Changes to a 72-residue minibinder against a GreA/GreB family elongation factor

The target is a GreA/GreB family elongation factor from Bradyrhizobium, and the sequence here may be one domain of it: MLPLPKITITASDYPRLEHIARVASRQGNADATFLMGEIDRAEIVPGDARDIETVVTIESWVTYWMNWPGPRNTVQLVWPEERTSDPAQISVLSPLGAALIGLRVGDQMPYFVAGCMNVVRVESVGRPEPILGKLFRKPGCANDQPADDDPGPTAA
The starting binder, and the first baseline, is: SQLDAIIAMLIAGEKASDKQPMKVLRLYLSEEDLRILAEGKVKSKYYKKASEATKKRYRSLGKKVLAEVEAQ

This is the structural model for those sequences.
């Protein structure tokens, strides 16, 4: 049995995160429903907790592996209403955003998009250095994941 | 609990195929969790609010995976 990591949420982010996830879940957003389940089991910590810089929080830049040893990508996690035209920004209520929030470096989280199970693994938290070998936008599950789905590789 | 989180994830992403959900159940649920699922005793509010068809589906999937584990 593989462990499912308990996510970590700062005390300052918790009220807003719980509220937006609950509202969106009641409106039928499946990713928000998943996120509510994670919030219900989350560890709540102060914003100055030890090693908080290794936790994926709102506004974090996150480098992650999709379906190890598959593609490595970097995104910025943002509040839904604060998302801009920057293609690297993802909403915390998106499938990928909901899977990443509150993970620590080294954590793995399964999530579904378009009926296909994917696993993200957090490599680092922080703005990345430029990477020469940008990978192709290919999902790992050929029959269960449409090619133009929101999660996965970015243009960053 | 991990059972509750996994069931919430599967219900949220539910599709017609059983293959992907069964893979998740095999990887992330203990034998005890599988027994709880097979008996329909899941405490998650997301499970309790699900349709009877969805509950029946996950009871059936729990029984299938539990039988695989017990055969080993």
């Amino acid at each position: 049995m593989l462990p499912l990591p308990k996510i970590t949420i700062t005390a300052s982010d918790y009220p807003r995160l719980e509220h937006i996830a609950r509202v969106a879940s009641r409106q039928g957003n499946a990713d928000a429903t998943f996120l509510m389940g994670e919030i219900d089991r989350a560890e709540i910590v102060p914003g100055d907790a030890r090693d908080i810089e290794t936790v994926v929080t709102i506004e974090s830049w996150v480098t992650y592996w999709m379906n190890w040893p598959g593609p490595r990508n970097t995104v910025q996690l943002v509040w839904p209403e604060e998302r801009t035209s920057d293609p690297a920004q993802i909403s915390v209520l998106s499938p990928l955003g909901a899977a990443l929030i509150g993970l620590r470096v080294g954590d793995q989280m399964p999530y579904f998009v378009a009926g296909c199970m994917n696993v993200v693994r957090v490599e680092s938290v922080g703005r990345p250095e430029p990477i020469l070998g940008k990978l192709f936008r290919k999902p790992g599950c050929a029959n269960d994941q449409p090619a133009d789905d929101d999660p996965g590789p970015t243009a960053a | 609990s991990q059972l509750d989180a996994i069931i919430a994830m599967l219900i949220a992403g539910e599709k017609a195929s059983d293959k992907q959900p069964m893979k998740v159940l095999r990887l992330y649920l203990s034998e005890e969790d599988l027994r709880i699922l097979a008996e329909g005793k899941v405490k998650s509010k997301y499970y309790k609010k699900a349709s009877e068809a969805t509950k029946k589906r996950y009871r059936s999937l729990g029984k299938k995976v539990l039988a695989e584990v017990e055969a080993q």
Every structure and every verdict on binding below comes from computation, not from an experiment.

The first candidate makes four changes to the starting design: Y28R, D33L, K45H and Y46F. Together they are predicted to be severely damaging, so the baseline stays as it was. In the baseline, Y28 on helix 2 lies against the target's L2, P3 and P110, and Y46 on helix 4 covers the target's T33. D33 and K45 sit only at the edge of the contact. The model finds no reliable placement for the changed binder, so there are no new contacts to compare. One likely factor is R28, which puts a charge where an aromatic ring met nonpolar residues, but the four changes can't be separated.

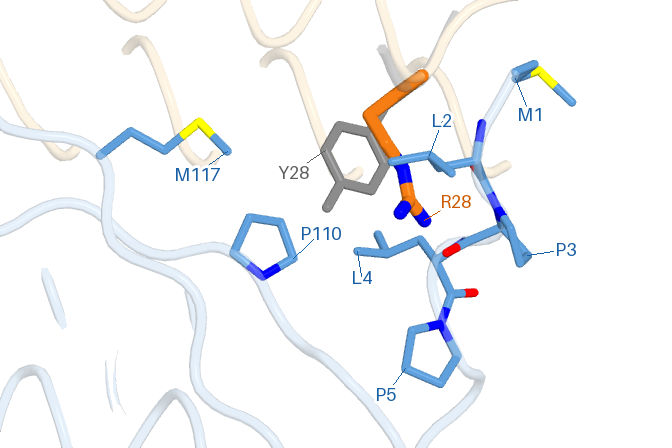
Y28R laid onto the baseline's pose, with target residues L2, P3, L4 and P110 among those drawn; the old side chain is gray, the new one orange and the target's residues blue. Only one of the repeated predictions is pictured each time, with dashes for its possible hydrogen bonds; the description keeps to bonds found in a majority of the models.

The next candidate carries L10P, A12Y, K15P and Y28S. It ranks far lower than the baseline, which is kept. Before the changes, L10 on helix 1 touches the target's F112, A12 touches A30 and T33, K15 in the following loop touches G115, and Y28 covers L2, P3 and P110. Again the model can't settle the binder on the target. Two prolines, a bulky ring in place of a methyl group and the loss of the Y28 ring could each contribute, and nothing here says which matters most.

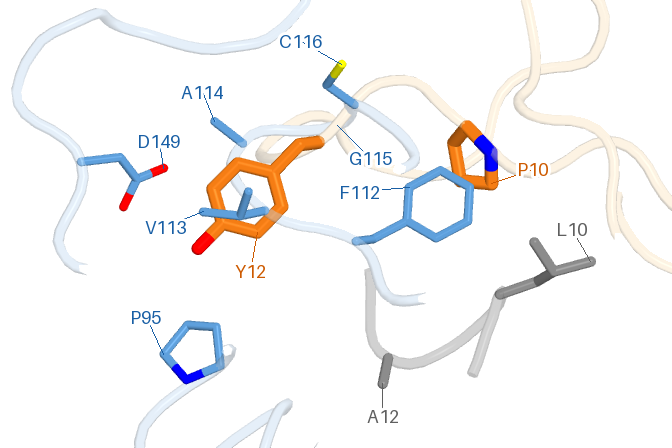
A12Y and L10P laid onto the baseline's pose, with target residues F112, V113, G115 and C116 among those drawn.

Another candidate combines K19E, V24L, L25A and A50L. By the score it is superior to the baseline, by a plain margin, and it becomes the new baseline. Only position 24 touches the target: V24 on helix 2 rests on F112 and M117, and L24 keeps both while adding P110. The longer leucine probably fills this nonpolar patch better, though the other three changes may share the credit. Elsewhere, I11 gains T33, A16 gains F112 and Y46 gains a hydrogen bond to the backbone of M36, while I6 loses L4 and both M9 and L10 lose F112.

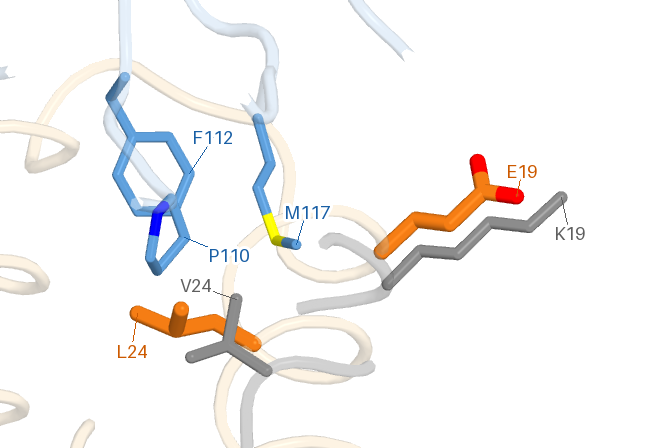
V24L and K19E, with target residues P110, F112 and M117.

A single change, G13Q, comes next. It is predicted to destabilize the complex, clearly though not drastically, and is dropped. G13 on helix 1 sits at the margin of the target's F112, and Q13 lies squarely against that ring. Around it, A5 picks up R41, but A16 loses F112 and Y46 loses T33. A plausible reading is that the larger, polar side chain takes up room that glycine leaves free for its neighbors.

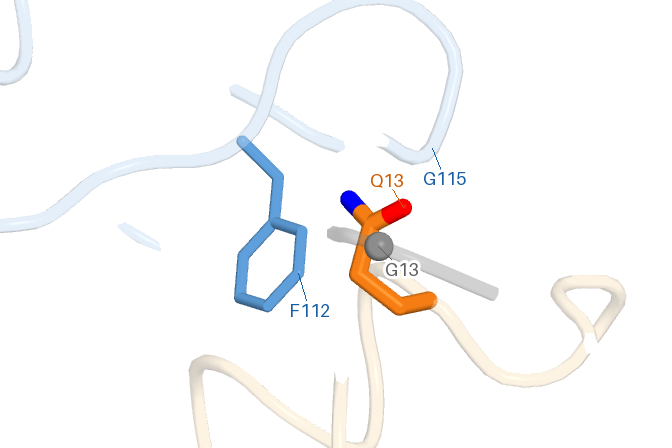
G13Q, with target residues F112 and G115.

A12E is also tested alone. It is predicted to be highly damaging, and the baseline is unchanged. A12, on helix 1, makes a small contact with the target's A30. With glutamate there, the model no longer gives a trustworthy pose. The inference is one of size and charge: a long acidic side chain replaces a methyl group facing another alanine.

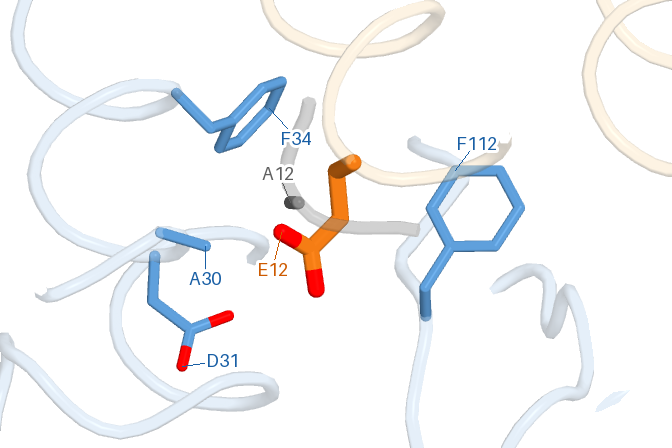
A12E, with target residues A30, D31, F34 and F112.

The following candidate pairs D18P with E19K, the second undoing a change the baseline had taken on. The pair is inferior by the score, by a plain margin, and isn't carried forward. Both positions are at the start of helix 2, and neither touches the target before or after. The contacts therefore don't explain the drop, and the two changes can't be told apart.

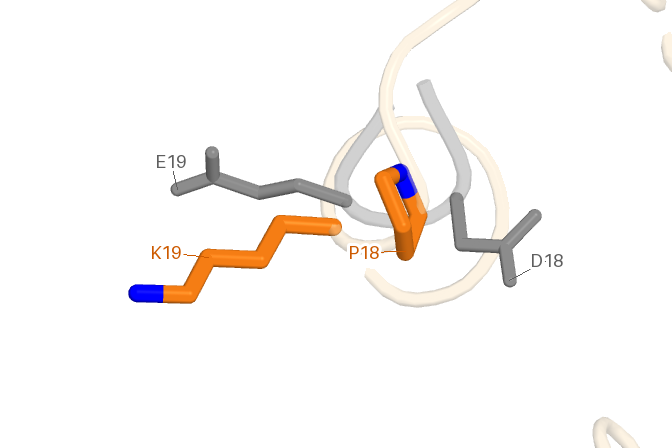
D18P and E19K, with no target residue close enough to be drawn.

Y28F is a small change, removing one hydroxyl group. It is expected to reduce affinity, and the baseline keeps its tyrosine. Y28 in this baseline rests on the target's L2, L4 and P110, and F28 rests on the same three. Farther away, A5 gains R41 and Y46 loses T33. Since the ring is still in place, the hydroxyl itself seems to be worth something, although the contacts don't show how.

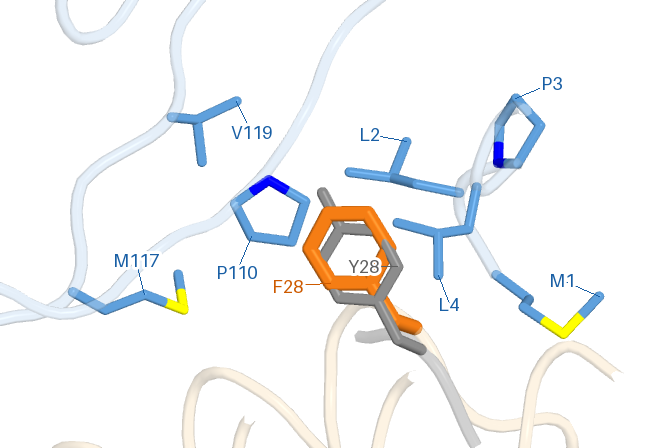
Y28F, with target residues L2, P3, L4 and P110 among those drawn.

D4S changes one residue near the start of helix 1. It is predicted to stabilize the complex by a large margin, and it joins the baseline. Neither D4 nor S4 has a lasting contact with the target. The recorded shifts are small and lie elsewhere: Q2 gains P3, and A12 lets go of A30. Those contacts don't account for so large a gain, so its cause stays open.

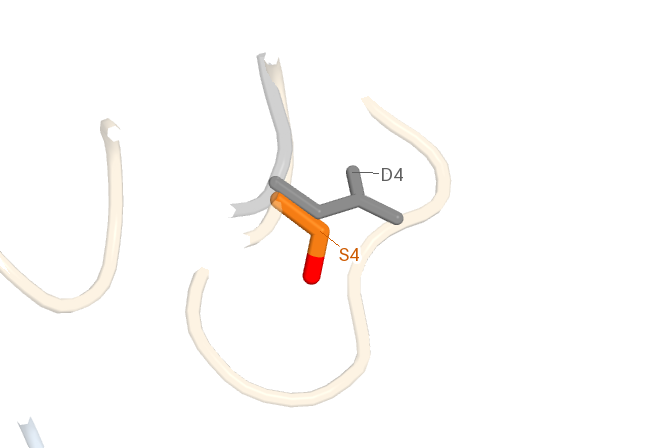
D4S, with no target residue close enough to be drawn.

Two neighbors on helix 1 change together in the next candidate, M9W and I11S. It ranks far below the baseline and is set aside. M9 touches the target's L4, F34, M109 and P110, while I11 covers T33. The model reaches no dependable pose for the pair. Tryptophan may be too bulky for the space methionine fills, and serine gives up most of isoleucine's nonpolar surface, but either change could be the main cause.

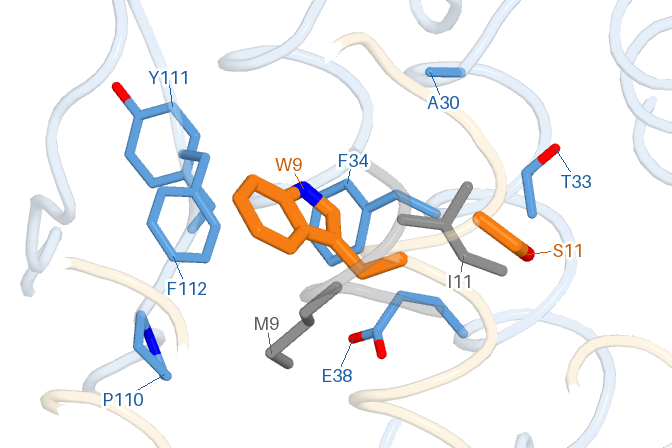
M9W and I11S laid onto the baseline's pose, with target residues A30, T33, F34 and P110 among those drawn.

Position 11 changes again in a candidate with I11K and S30G. This one is predicted to be damaging, to a moderate degree, and the baseline holds. K11 still reaches T33 and adds A30, and G30 stays at the fringe of M1, as S30 was. A12 also gains A30 and Y28 gains P3, but Q2 loses P3, and A16 and Q20 both lose F112. Lysine's charge is probably a poor substitute for isoleucine's nonpolar surface, with the caveat that S30G came along with it.

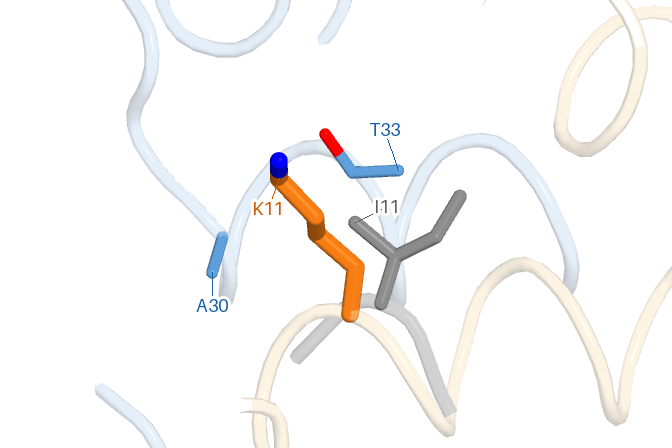
I11K, with target residues A30 and T33.

L29V and Y46Q are tried together. The result ranks much lower, so neither is kept. L29 and V29 both stay at the fringe of the target's M1. Y46 does far more in this baseline: it lies against T33, M36 and G37, hydrogen-bonds to the backbone of M36 and G37, and hydrogen-bonds to D40. Q46 keeps only T33, and the neighboring K45 loses its salt bridge with D40. The shorter side chain, with no ring, is the likelier source of the loss, though L29V isn't ruled out.

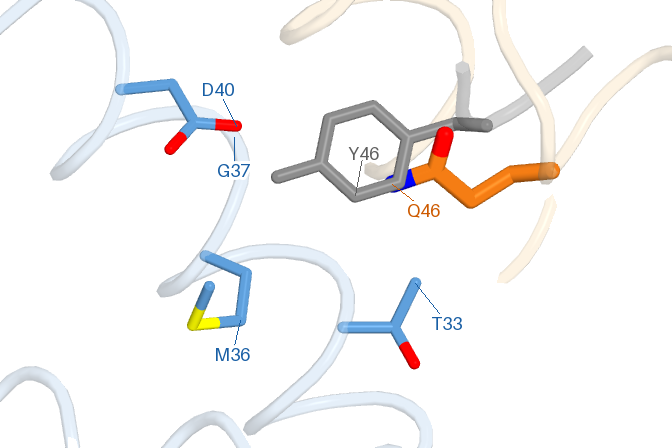
Y46Q, with target residues T33, M36, G37 and D40.

P21K, on helix 2, is another single change. It is predicted to be tolerated, ranking about level with the baseline, and without a gain it isn't adopted. Both P21 and K21 only skirt the target's F112. A12 gains A30 and Y28 gains P3, while Q2 loses P3 and Q20 loses F112. A charge probably costs little here because the position is marginal to the contact.

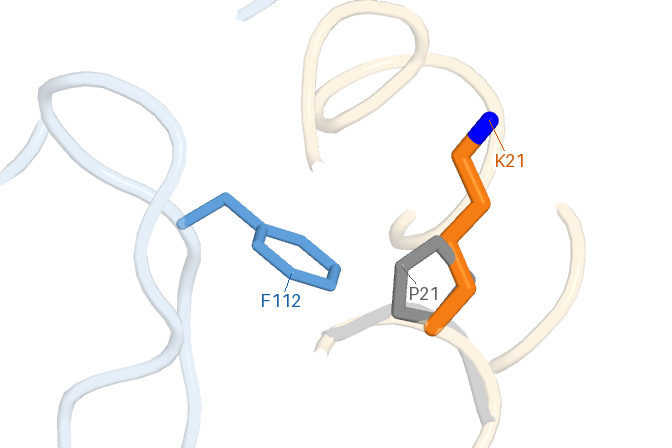
P21K, with target residue F112.

I6E puts an acid on helix 1. It is predicted to destabilize the complex severely, and the baseline stays. I6 sits on the target's L4, and with glutamate there the model offers no pose worth reading. The simple inference is that a charged side chain is a bad match for a leucine.

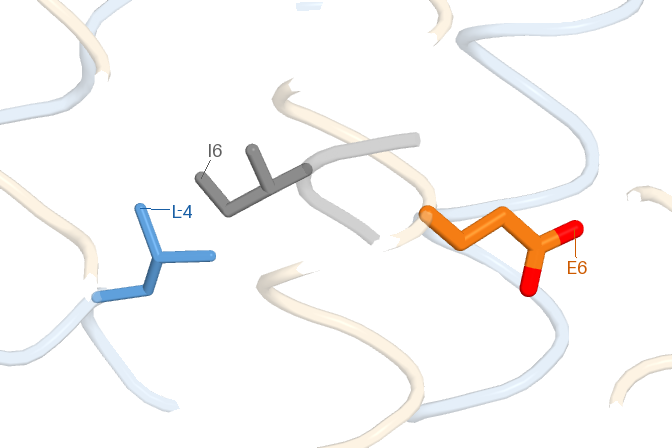
I6E laid onto the baseline's pose, with target residue L4.

The next candidate groups S17A, P21K, L29Y and Y46I. It is inferior by the score, by a plain margin, and the baseline goes on unchanged. The first three positions remain at the edge of the target, near G115, F112 and M1 respectively. I46 keeps T33 but gives up the contacts with M36 and G37 and all of the hydrogen bonds Y46 made. K45 again loses its salt bridge with D40, and Q20 loses F112. Isoleucine can't hydrogen-bond through its side chain, which probably hurts, though four changes are mixed here.

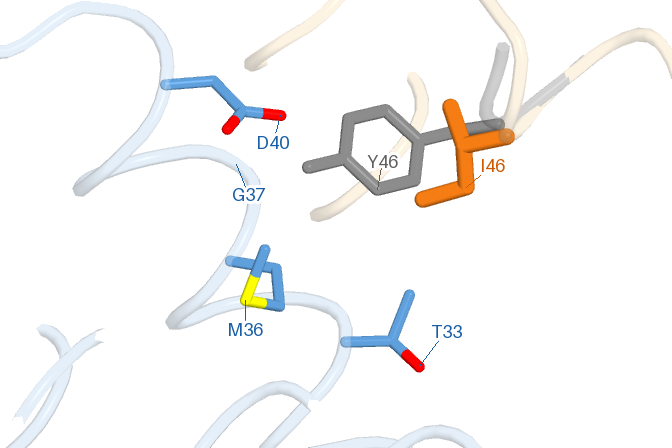
Y46I, with target residues T33, M36, G37 and D40.

Four more positions change at once with Q2R, Q20T, L29F and K45R. The set is predicted to be severely damaging and is rejected. In the baseline, Q2 hydrogen-bonds to the backbone of the target's L2 and L4 and touches P3 and L4. Q20 hydrogen-bonds to the backbone of M117 and touches F112 and C116, and K45 forms the salt bridge with D40. No credible pose remains. Replacing both glutamines, which each hydrogen-bond to the target, is a reasonable suspect, but it isn't isolated. K45R keeps its positive charge, so charge alone doesn't explain the result.

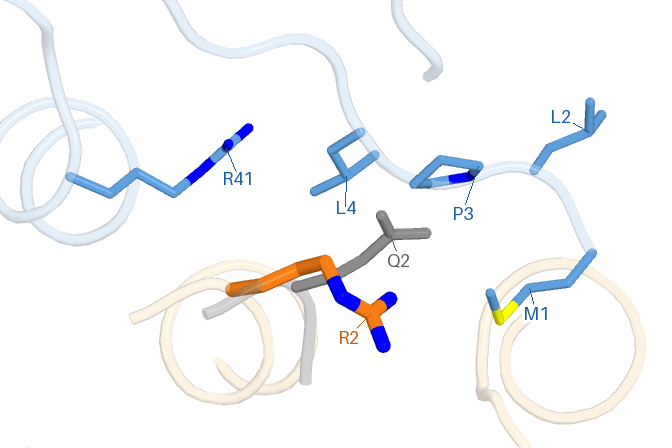
Q2R, with target residues M1, L2, P3, L4 and R41.

L24V and L50A together reverse two changes the baseline had gained. The candidate ranks lower, by a plain margin, and both leucines stay. V24 keeps F112 and M117 but loses P110, while position 50 touches nothing either way. M9 and L10 gain F112 and A12 gains A30, yet M9 loses L4 and I11 loses T33. Valine's smaller side chain likely covers less of the patch, though L50A may contribute.

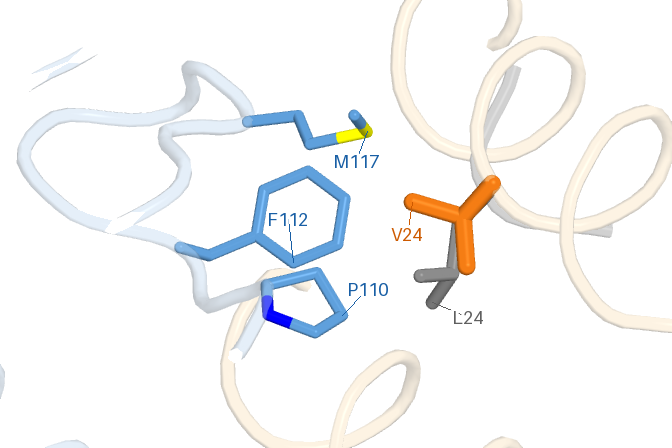
L24V, with target residues P110, F112 and M117.

I6Y, A8I, G13R and L24I form the next set. It is predicted to be very damaging, and nothing from it is retained. I6 sits on L4, A8 lies at the margin of T33, F34 and G37, G13 skirts F112, and L24 covers P110, F112 and M117. The model can't place this version with any confidence. Three of the four changes add bulk, which may crowd the helix 1 side, but no single one can be blamed.

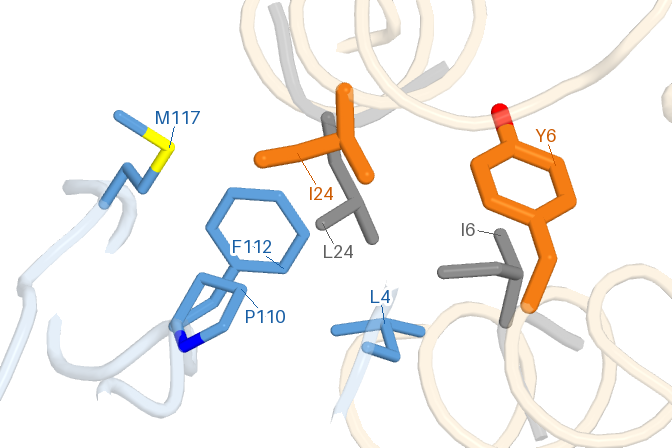
L24I and I6Y, with target residues L4, P110, F112 and M117.

A candidate with A8P and E14N follows. It is expected to enhance affinity, by a plain margin, and becomes the baseline. A8 had only marginal contact with the target, whereas P8 rests firmly on G37; position 14 touches nothing before or after. P21 gains F112 and Y28 gains P3, while M9 loses P110 and Y46 loses its hydrogen bond to the backbone of G37. Proline's larger nonpolar side chain may suit this spot, but E14N could also have helped.

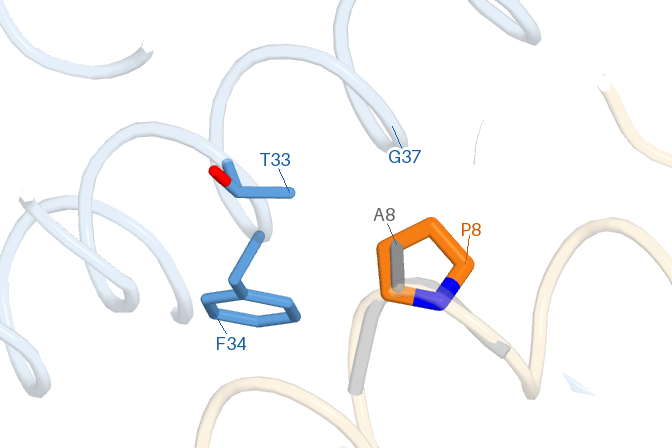
A8P, with target residues T33, F34 and G37.

P8V and L24V are then tried together. The pair is predicted to be disadvantageous, by a plain margin, and the baseline stands. V8 trades G37 for T33, and V24 loses P110 while holding F112 and M117. M9 gains P110 and F112 and L10 gains F112, but M9 loses L4 and M109, and I11 loses T33. The smaller side chain at 24 is again a plausible cost, not separable from the change at 8.

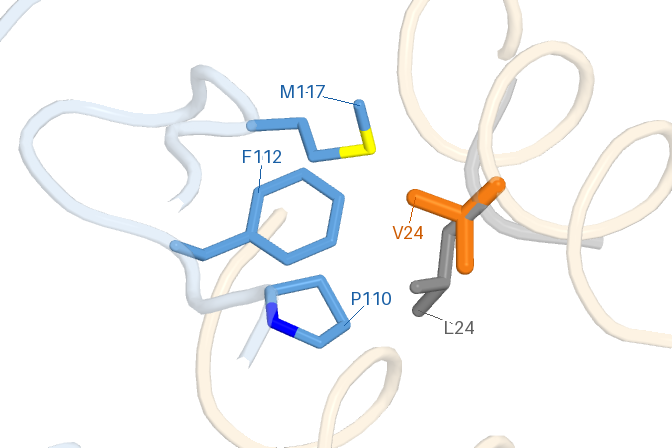
L24V, with target residues P110, F112 and M117.

The best design overall is therefore the one that brought in A8P and E14N. It also carries D4S, K19E, V24L, L25A and A50L, and it is predicted to rank far above the starting design. Its sequence is: SQLSAIIPMLIAGNKASDEQPMKLARLYLSEEDLRILAEGKVKSKYYKKLSEATKKRYRSLGKKVLAEVEAQ

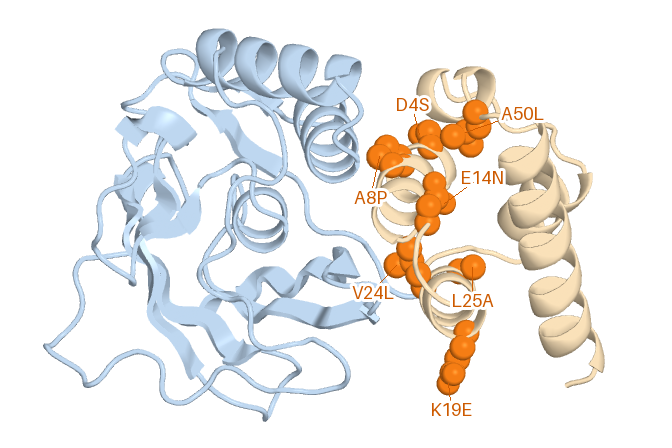
The whole final complex, with the target in pale blue, the binder in pale orange and the side chains that differ from the start as orange spheres.

For this target, the predictions favor a nonpolar binder surface against L2, L4, P110, F112 and M117, with hydrogen bonds around its rim. On helix 2, position 24 does best with leucine: valine and isoleucine appear only in candidates that rank lower, though always beside other changes. Position 28 wants tyrosine. Phenylalanine alone is worse, and arginine and serine occur in sets that fail badly.

On helix 1, position 6 should stay nonpolar, since glutamate alone is very damaging; tyrosine sits in a failed set, so bulk may matter too. M9 and I11 are best left alone, as every candidate that changes them ranks lower. Positions 12 and 13 call for small residues. Glutamate at 12 and glutamine at 13 each do harm alone, and larger residues there also appear in failed sets. Proline at 8 looks favorable, but it arrived with E14N.

Polar side chains earn their place where they meet the target's backbone or D40. Q2 and Q20 reach the backbone of L2, L4 and M117, and Y46 pairs a ring over T33, M36 and G37 with hydrogen bonds to the M36 backbone and D40. K45 adds a salt bridge with D40. Replacements at these four positions all fall in lower-ranked sets, so the case for keeping them is consistent but not isolated.

Position 21 has more freedom, since lysine alone changes little. The large gain from D4S is a reminder that a residue with no lasting contact can still matter, for reasons the contacts don't reveal.